Changing a minibinder against an RsbRD N-terminal domain protein

A phenylalanine, its aromatic ring set among the largely polar residues of a helix, was the most distinctive feature of this binding site. It belonged to the target, an RsbT co-antagonist protein RsbRD N-terminal domain-containing protein from Desulfovibrionaceae. Every structure below was computed, and every effect was judged from a model's assessment of the interface rather than measured.

Target sequence, possibly a single domain of the protein: MRHELKAIFSEHKQQITDEWVAAIFGTYDIDTVGFLRTQDNAFLNPVGNKTKKATVALIDALLDDELDSDTVTPAVNEIIQVRAVQQFEADQAMSVLFVLKSIIRKHIVPKLSKSEEFADLLELESKIDSLALVGFRIYAECRDKIQRMRVDEFKRKHFQLLKRAERILEKPVGEPES

Starting minibinder, 63 residues: MRRRRSRRRRRLEARLFNAALARLASFDLNDEDDQRRYLAGEDQAEEVFAAFGLDFEEALRRR

Predicted structure:
Amino acid sequence: MRHELKAIFSEHKQQITDEWVAAIFGTYDIDTVGFLRTQDNAFLNPVGNKTKKATVALIDALLDDELDSDTVTPAVNEIIQVRAVQQFEADQAMSVLFVLKSIIRKHIVPKLSKSEEFADLLELESKIDSLALVGFRIYAECRDKIQRMRVDEFKRKHFQLLKRAERILEKPVGEPES
Amino acid sequence: MRRRRSRRRRRLEARLFNAALARLASFDLNDEDDQRRYLAGEDQAEEVFAAFGLDFEEALRRR
Repeated sequence: MRHELKAIFSEHKQQITDEWVAAIFGTYDIDTVGFLRTQDNAFLNPVGNKTKKATVALIDALLDDELDSDTVTPAVNEIIQVRAVQQFEADQAMSVLFVLKSIIRKHIVPKLSKSEEFADLLELESKIDSLALVGFRIYAECRDKIQRMRVDEFKRKHFQLLKRAERILEKPVGEPES
Repeated sequence: MRRRRSRRRRRLEARLFNAALARLASFDLNDEDDQRRYLAGEDQAEEVFAAFGLDFEEALRRR
């Protein structure tokens, strides 16, 4: 991101971050939204706390000249893994990464005047698309892993039940075990 | 009566929902111990919700 766009973005960083958090919380039930927004204690509101930290980390990473995979991937995971565990549909889970582009355009485009500034905004939006691709991979992997774990647990339980039934049917009443 | 819930009950539901799902989402699902903890935590969340007359899977669908 060039110095001029970076300065404009930094001036609106808090507004963009706050609106993005509000958009993410807005995908929840109205009673949950109030809790997520207002409870600052990390032990009482871990989802709200993690979301706020992850959005700050991602906004800061977008200000850097290059996305740092070691910073970005955990932050995207904090947002998307929670939504995958919550069983959001794929499009609902991913939509919050795309809505960031609309929020940025709202605050930034009115402040741009030079063609190179618009070109730098398009590059920033390409970085956001890369975040969305990371989010999709995380979502798909998480959902697939959870289903695999549930199937494997079901198989273990059925195997144990079959073993128990086989012992009962083969073992005569009153005979010593060995 | 089922359409009217106190502000305290709704706050309890939101705290239980957030705590359960954040705990479940915090596990490293590539780690065998965390896989077991995830499955046990999911069962515990269902039990806790049931003790309060809540349905964990219904709460997930309402998100």

Each step changed the current lead, meaning the best design so far, and was compared with it.

Step 1. Incorporating Glu42→Asp/Leu60→Met was predicted to reduce affinity. The changes shortened an acid in the binder's second helix and put a more flexible hydrophobic side chain in its third. Neither the starting design nor the variant could be placed reliably on the target, so no contacts explained the result. The starting design remained the lead.

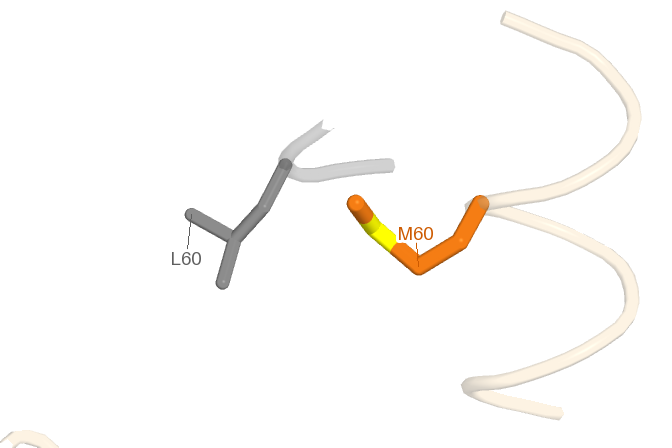
Leu60→Met, with the old binder laid onto the new pose, the old side chain gray and the new one orange; target residues, blue in close-ups, were too distant to draw. Here and below, any dashes link polar atoms that lie close in one sampled model; the description keeps to bonds found in a majority of the models.

Step 2. Given Asn18→Ser, the binder was expected to bind the target better. The complex now had a credible pose, in which Ser18, on the first helix, lay against the target's Phe35. Serine is polar like asparagine but shorter, and it may have let the helix approach more closely. The change was carried forward.

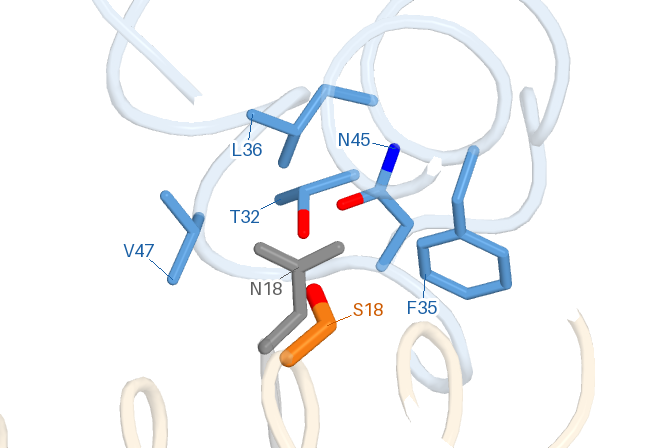
Asn18→Ser, with target residues Thr32, Phe35, Leu36, Asn45 and Val47.

Step 3. Ala14→Arg appeared detrimental to predicted binding. Ala14, one turn from Ser18, had rested against the target's Asp31. An arginine might seem a natural partner for that acid, but the variant had no dependable pose. Probably the long side chain did not fit where a methyl group had sufficed. Alanine stayed.

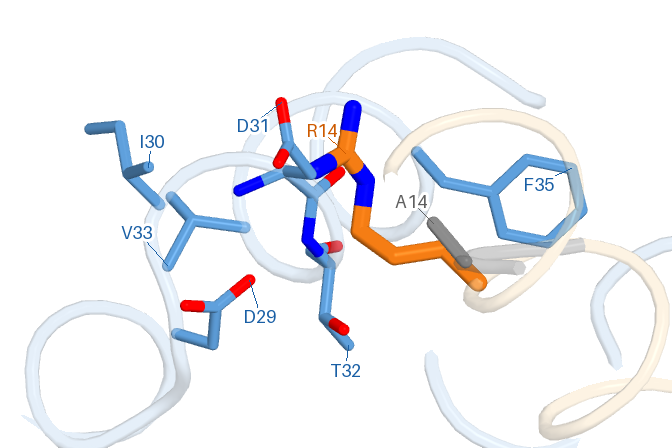
Ala14→Arg laid onto the earlier pose, with target residues including Asp29, Asp31 and Phe35.

Step 4. The Leu29→Ile/Gln35→Glu variant looked, in the model, like a far worse binder than the current lead. The binder's Leu29, in a loop, had touched the target's Lys145, Ile146 and Met149, and its Gln35, in the second helix, had also met Met149. With one side chain branched differently and the other charged, the pose became uncertain. This step could not separate the two effects, and both changes were dropped.

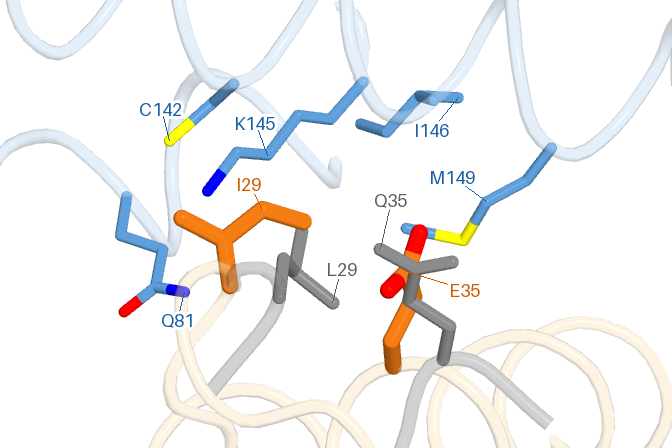
Leu29→Ile/Gln35→Glu, with target residues Gln81, Cys142, Lys145, Ile146 and Met149.

Step 5. Incorporating Arg15→Met was predicted to boost affinity greatly. In the first helix, arginine had touched only the target's Phe35, whereas methionine reached both Phe35 and Leu44. An uncharged, flexible side chain plausibly suited this hydrophobic pair better. Nearby contacts shifted too: the binder's Ala14 moved from the target's Asp31 to Phe35, and its Ser18 left Phe35 to lie against the target's Val47 and hydrogen-bond to that residue's backbone. One change thus seemed to reseat a stretch of helix, and the variant became the lead.

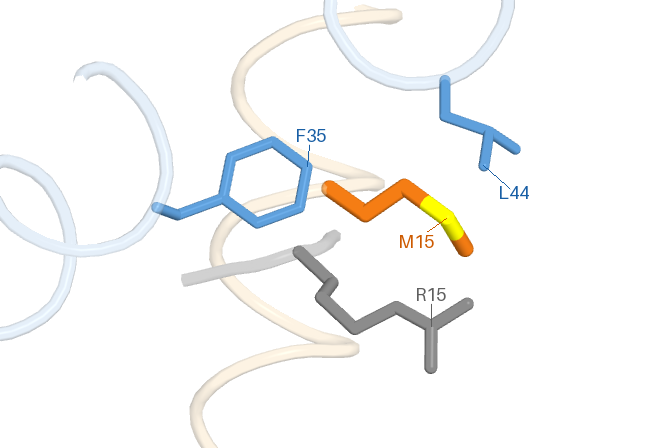
Arg15→Met, with target residues Phe35 and Leu44.

Step 6. With Leu21→Phe, the binder was expected to bind the target far worse. Leu21, farther along the first helix, had sat against the target's Val82 and Gln86. The ring kept Gln86 but exchanged Val82 for Val85. It may have been too bulky and rigid for the leucine's place, since a larger hydrophobic group helps only where there is room. The change was discarded.

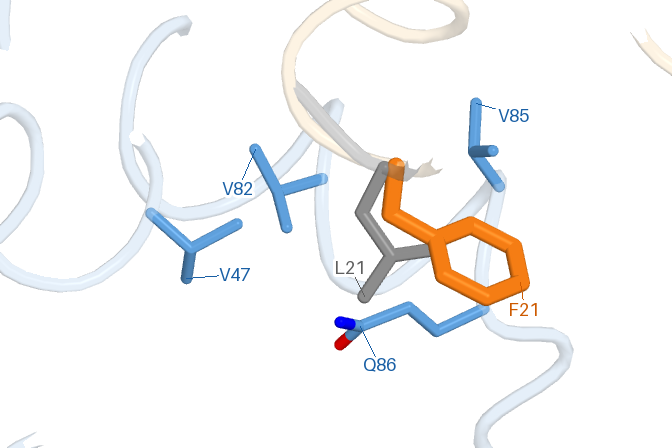
Leu21→Phe, with target residues Val47, Val82, Val85 and Gln86.

Step 7. Gln35→Arg/Leu39→Arg appeared harmful to modelled binding. Both second-helix positions still touched the target's Met149, but position 39 lost its contact with the target's Glu153. A new salt bridge between the binder's Glu57 and the target's Arg150 did not make up the difference. Two positive charges may have been poor company for a methionine, and neither was kept.

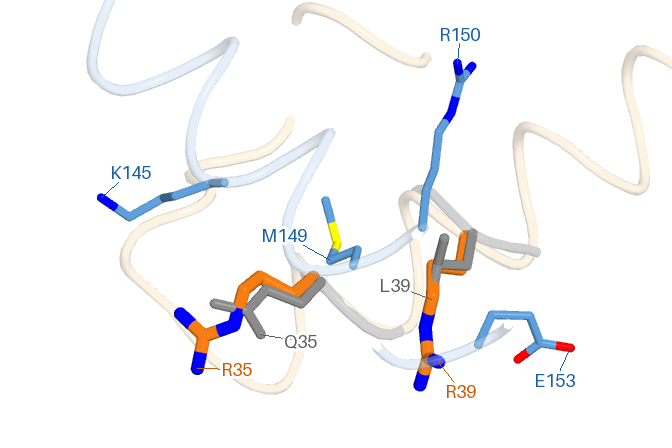
Gln35→Arg/Leu39→Arg, with target residues Lys145, Met149, Arg150 and Glu153.

Step 8. The Gly41→Ile variant looked like a worse binder than the current lead in the prediction. Neither residue made a consistent contact with the target from this second-helix position, so the interface offered no explanation. Glycine was retained.

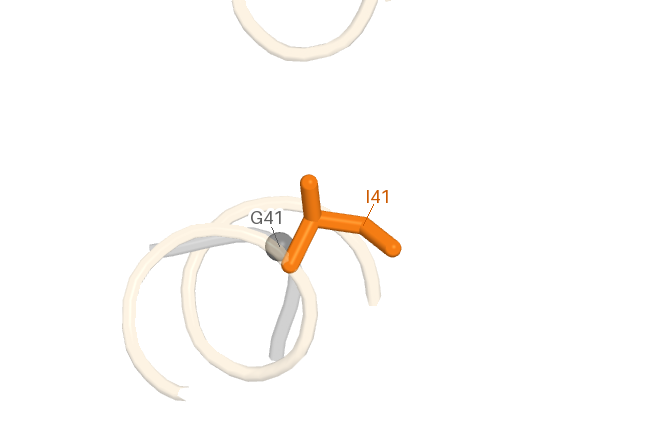
Gly41→Ile, with no target residue near enough to draw.

Step 9. Incorporating Leu60→Ser lowered the computed affinity. From the third helix, leucine had leaned on the target's Gln86, which serine only grazed. The short polar side chain probably gave up useful packing, a reminder that even a polar residue such as glutamine offers carbon atoms to pack against. The lead kept Leu60.

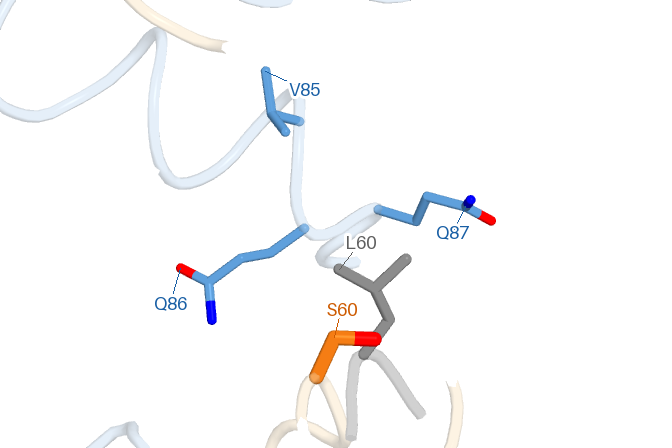
Leu60→Ser, with target residues Val85, Gln86 and Gln87.

Step 10. Given Ser18→Met, the binder was predicted to bind much worse. In the current lead, Ser18 nestled against the target's Val47 and formed hydrogen bonds with its backbone and with the target's Asn45. Methionine added length and removed the hydroxyl, and the model could no longer place the binder with confidence. Either difference could have been responsible, and serine stayed.

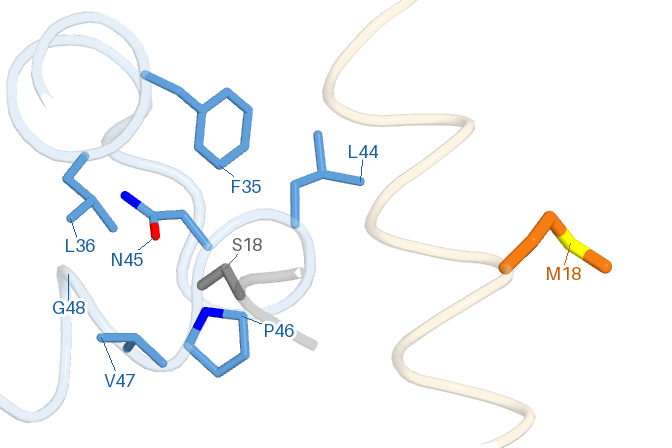
Ser18→Met laid onto the earlier pose, with target residues including Phe35, Asn45 and Val47.

Step 11. Gln35→Glu, on its own, appeared detrimental to predicted binding. The glutamate kept the contact with the target's Met149 and added a salt bridge to its Lys145, while the binder's Leu29 slipped from Met149 to the target's Cys142. The new ion pair may not have repaid that shift or the cost of partly shielding a charge from water. The change was not adopted.

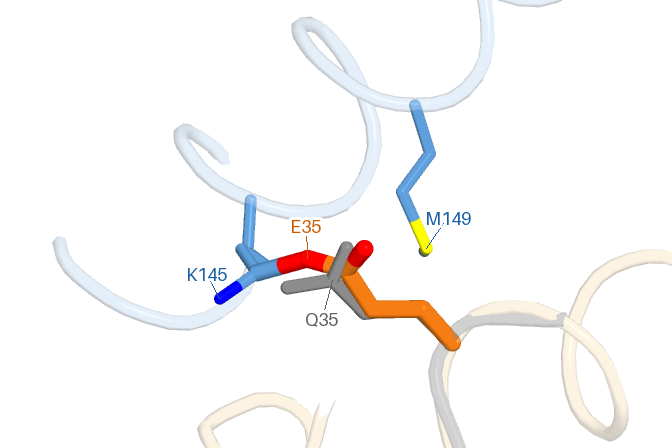
Gln35→Glu, with target residues Lys145 and Met149.

Step 12. The Ala19→Arg/Leu21→Ile variant was modelled as a better binder than the current lead. Ala19 had only brushed the target's Pro46, but arginine stretched from the first helix along the target's Phe43, Leu44 and Pro46, apparently serving as a packing surface with no salt bridge involved. Ile21 held on to the target's Val82 and Gln86 and added Val47 and Val85. Both positions gained contacts, so neither could take sole credit, and both changes were carried forward.

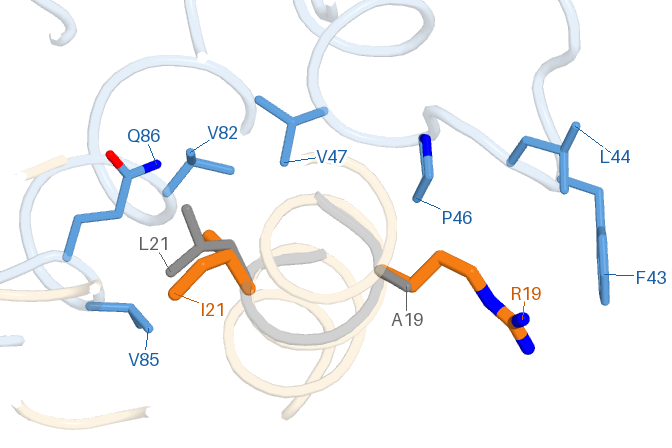
Ala19→Arg/Leu21→Ile, with target residues Phe43, Leu44, Pro46, Val47, Val82, Val85 and Gln86.

Step 13. Incorporating Gln35→Lys was predicted to reduce affinity sharply. Lysine touched the target's Met149 just as glutamine had, so the contacts did not account for the drop. Repulsion from the target's Lys145 was possible, but glutamate had also lost ground here, suggesting that charge of either sign was unwelcome. Glutamine remained.

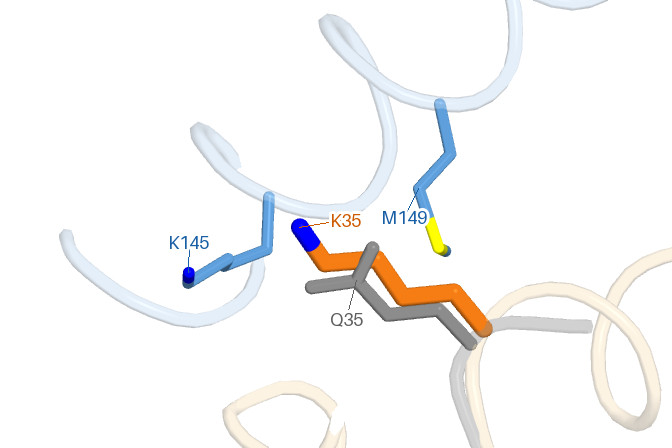
Gln35→Lys, with target residues Lys145 and Met149.

Step 14. With Ala59→Pro/Leu60→Ser, the binder was expected to bind worse. In the third helix, Ala59 had made no lasting target contact, and proline merely skimmed the target's Tyr28 and Asp29. Ser60 traded leucine's packing on the target's Gln86 for glancing contacts with Gln86 and Phe88. Elsewhere, the binder's Phe17 gained the target's Tyr28, but its Ala25 and Phe27 lost their hold on the target's Gln81. Those losses may have outweighed the gain, and the pair was set aside.

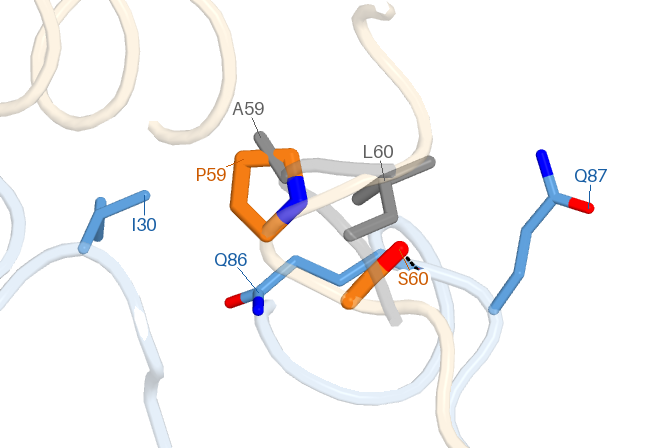
Ala59→Pro/Leu60→Ser, with the old binder laid onto the new pose and target residues Ile30, Gln86 and Gln87.

Step 15. Gln35→Arg appeared severely detrimental to computed binding. Glutamine had rested on the target's Met149, whereas the arginine variant had no trustworthy pose. Together with the glutamate and lysine results, this pointed to a preference for a neutral side chain at this binder position. The lead was unchanged.

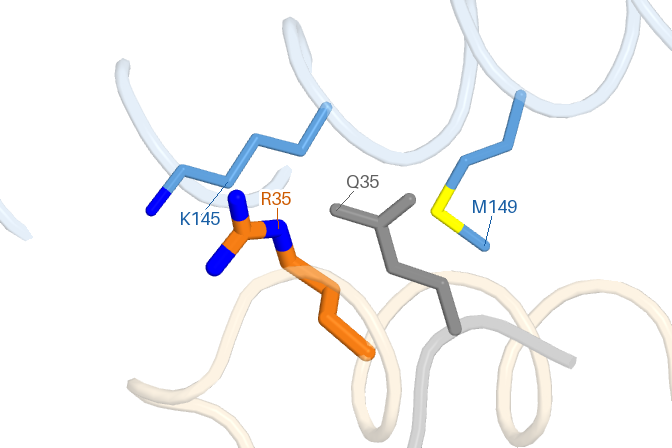
Gln35→Arg laid onto the earlier pose, with target residues Lys145 and Met149.

Step 16. The Ala59→Pro variant looked, by prediction, like a far worse binder than the current lead. Position 59 had no stable target contact before or after. The binder's Arg11 and Phe17 picked up the target's Phe35 and Tyr28, respectively, but the backbone of its Phe27 again lost a hydrogen bond to the target's Gln81. Proline lacks the amide hydrogen that helices rely on, so it may have distorted the third helix and disturbed the interface from a distance. Alanine was kept.

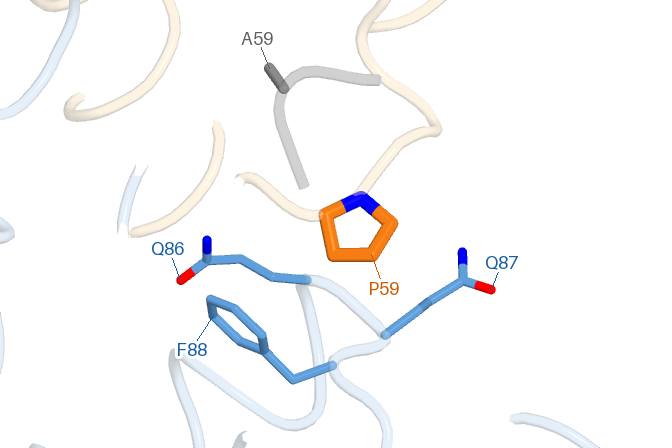
Ala59→Pro, with the old binder laid onto the new pose and target residues Gln86, Gln87 and Phe88.

Step 17. Incorporating Ser18→Leu greatly reduced the predicted affinity. Leucine touched more of the target, reaching Thr32, Phe35 and Leu36 as well as Val47. However, serine's hydrogen bonds were gone, and the binder's Ile21 lost contact with Val47. As asparagine and methionine had also fared worse than serine, the position seemed to need a very small polar residue. Ser18 stayed.

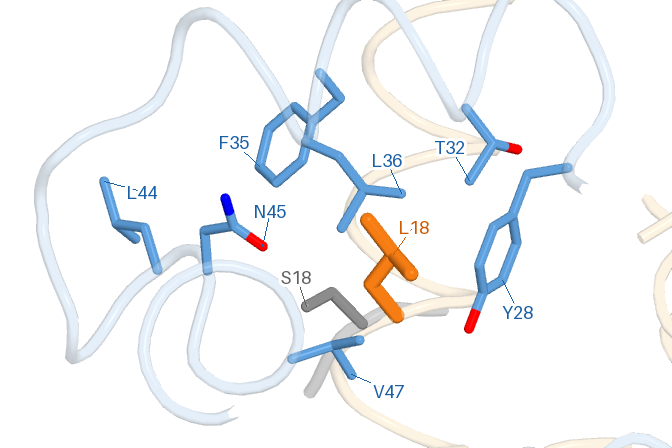
Ser18→Leu, with target residues including Thr32, Phe35, Leu36, Asn45 and Val47.

Step 18. Given Ile21→Thr/Tyr38→Met, the binder was expected to bind the target better. Threonine gave up the target's Val47 and Val82 but still met Val85 and Gln86, and it added a hydrogen bond to Gln86. In the second helix, Met38 lay against the target's Ile146 and Met149, as tyrosine had. The binder's Arg11 and Leu60 also gained the target's Phe35 and Gln87, respectively. The new hydrogen bond, the more pliable methionine or both could have helped, and the two changes were kept.

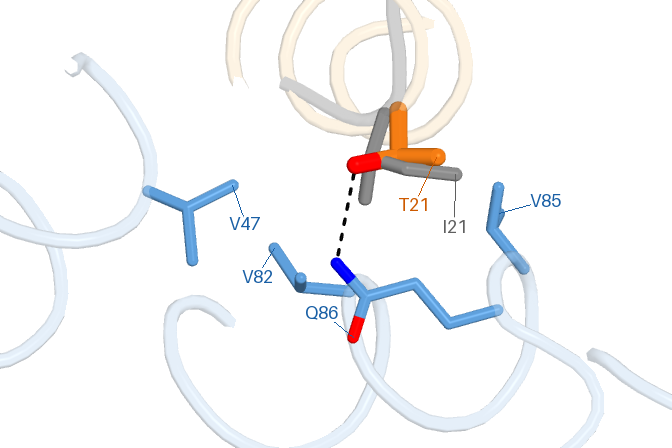
Ile21→Thr, with target residues Val47, Val82, Val85 and Gln86.

The lead after step 18 was the best design overall. It carried Arg15→Met/Asn18→Ser/Ala19→Arg/Leu21→Thr/Tyr38→Met, had a confidently modelled interface and was predicted to bind far better than the start.

Final sequence: MRRRRSRRRRRLEAMLFSRATARLASFDLNDEDDQRRMLAGEDQAEEVFAAFGLDFEEALRRR

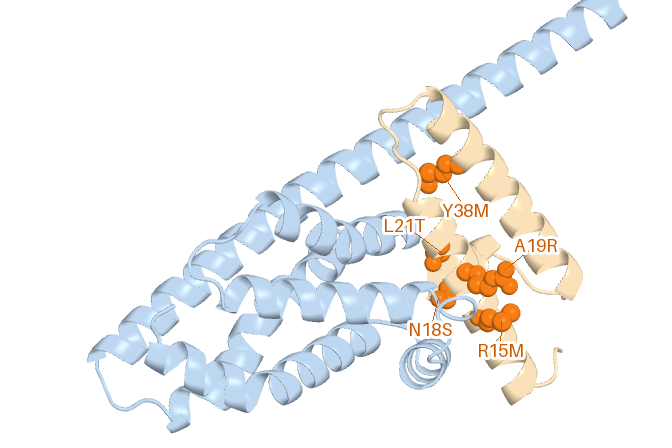
The final complex, with the target pale blue, the binder pale orange and side chains that differ from the start as orange spheres.

The predictions favored an interface carried mainly by the binder's first helix. The clearest preferences, each isolated by a single change, were a small alanine at 14 beside the target's Phe35, a hydrophobic methionine at 15 across its Phe35 and Leu44, and a hydrogen-bonding serine at 18 against its Asn45 and Val47. Paired changes also supported a long side chain at 19, along the target's Phe43, Leu44 and Pro46, and a compact, branched one at 21, where threonine could bond to the target's Gln86.

Around the target's Met149, the predictions favored uncharged binder residues: glutamine at 35, leucine at 39 and, less certainly, methionine at 38, with Leu29 on the neighboring Lys145 and Ile146. Leucine at 60 supplied packing against the target's Gln86. Polar contacts completed the final model, with salt bridges from the binder's Arg10 and Glu42 to the target's Asp31 and Arg150, and hydrogen bonds from its Arg63 to the target's Asp29, Gln87 and Gln92, though none was tested alone. The predictions disfavored bulk at binder positions 14 and 18, an aromatic ring at 21, either charge at 35, isoleucine at 41, proline at 59 and serine at 60, even when such changes brought new contacts.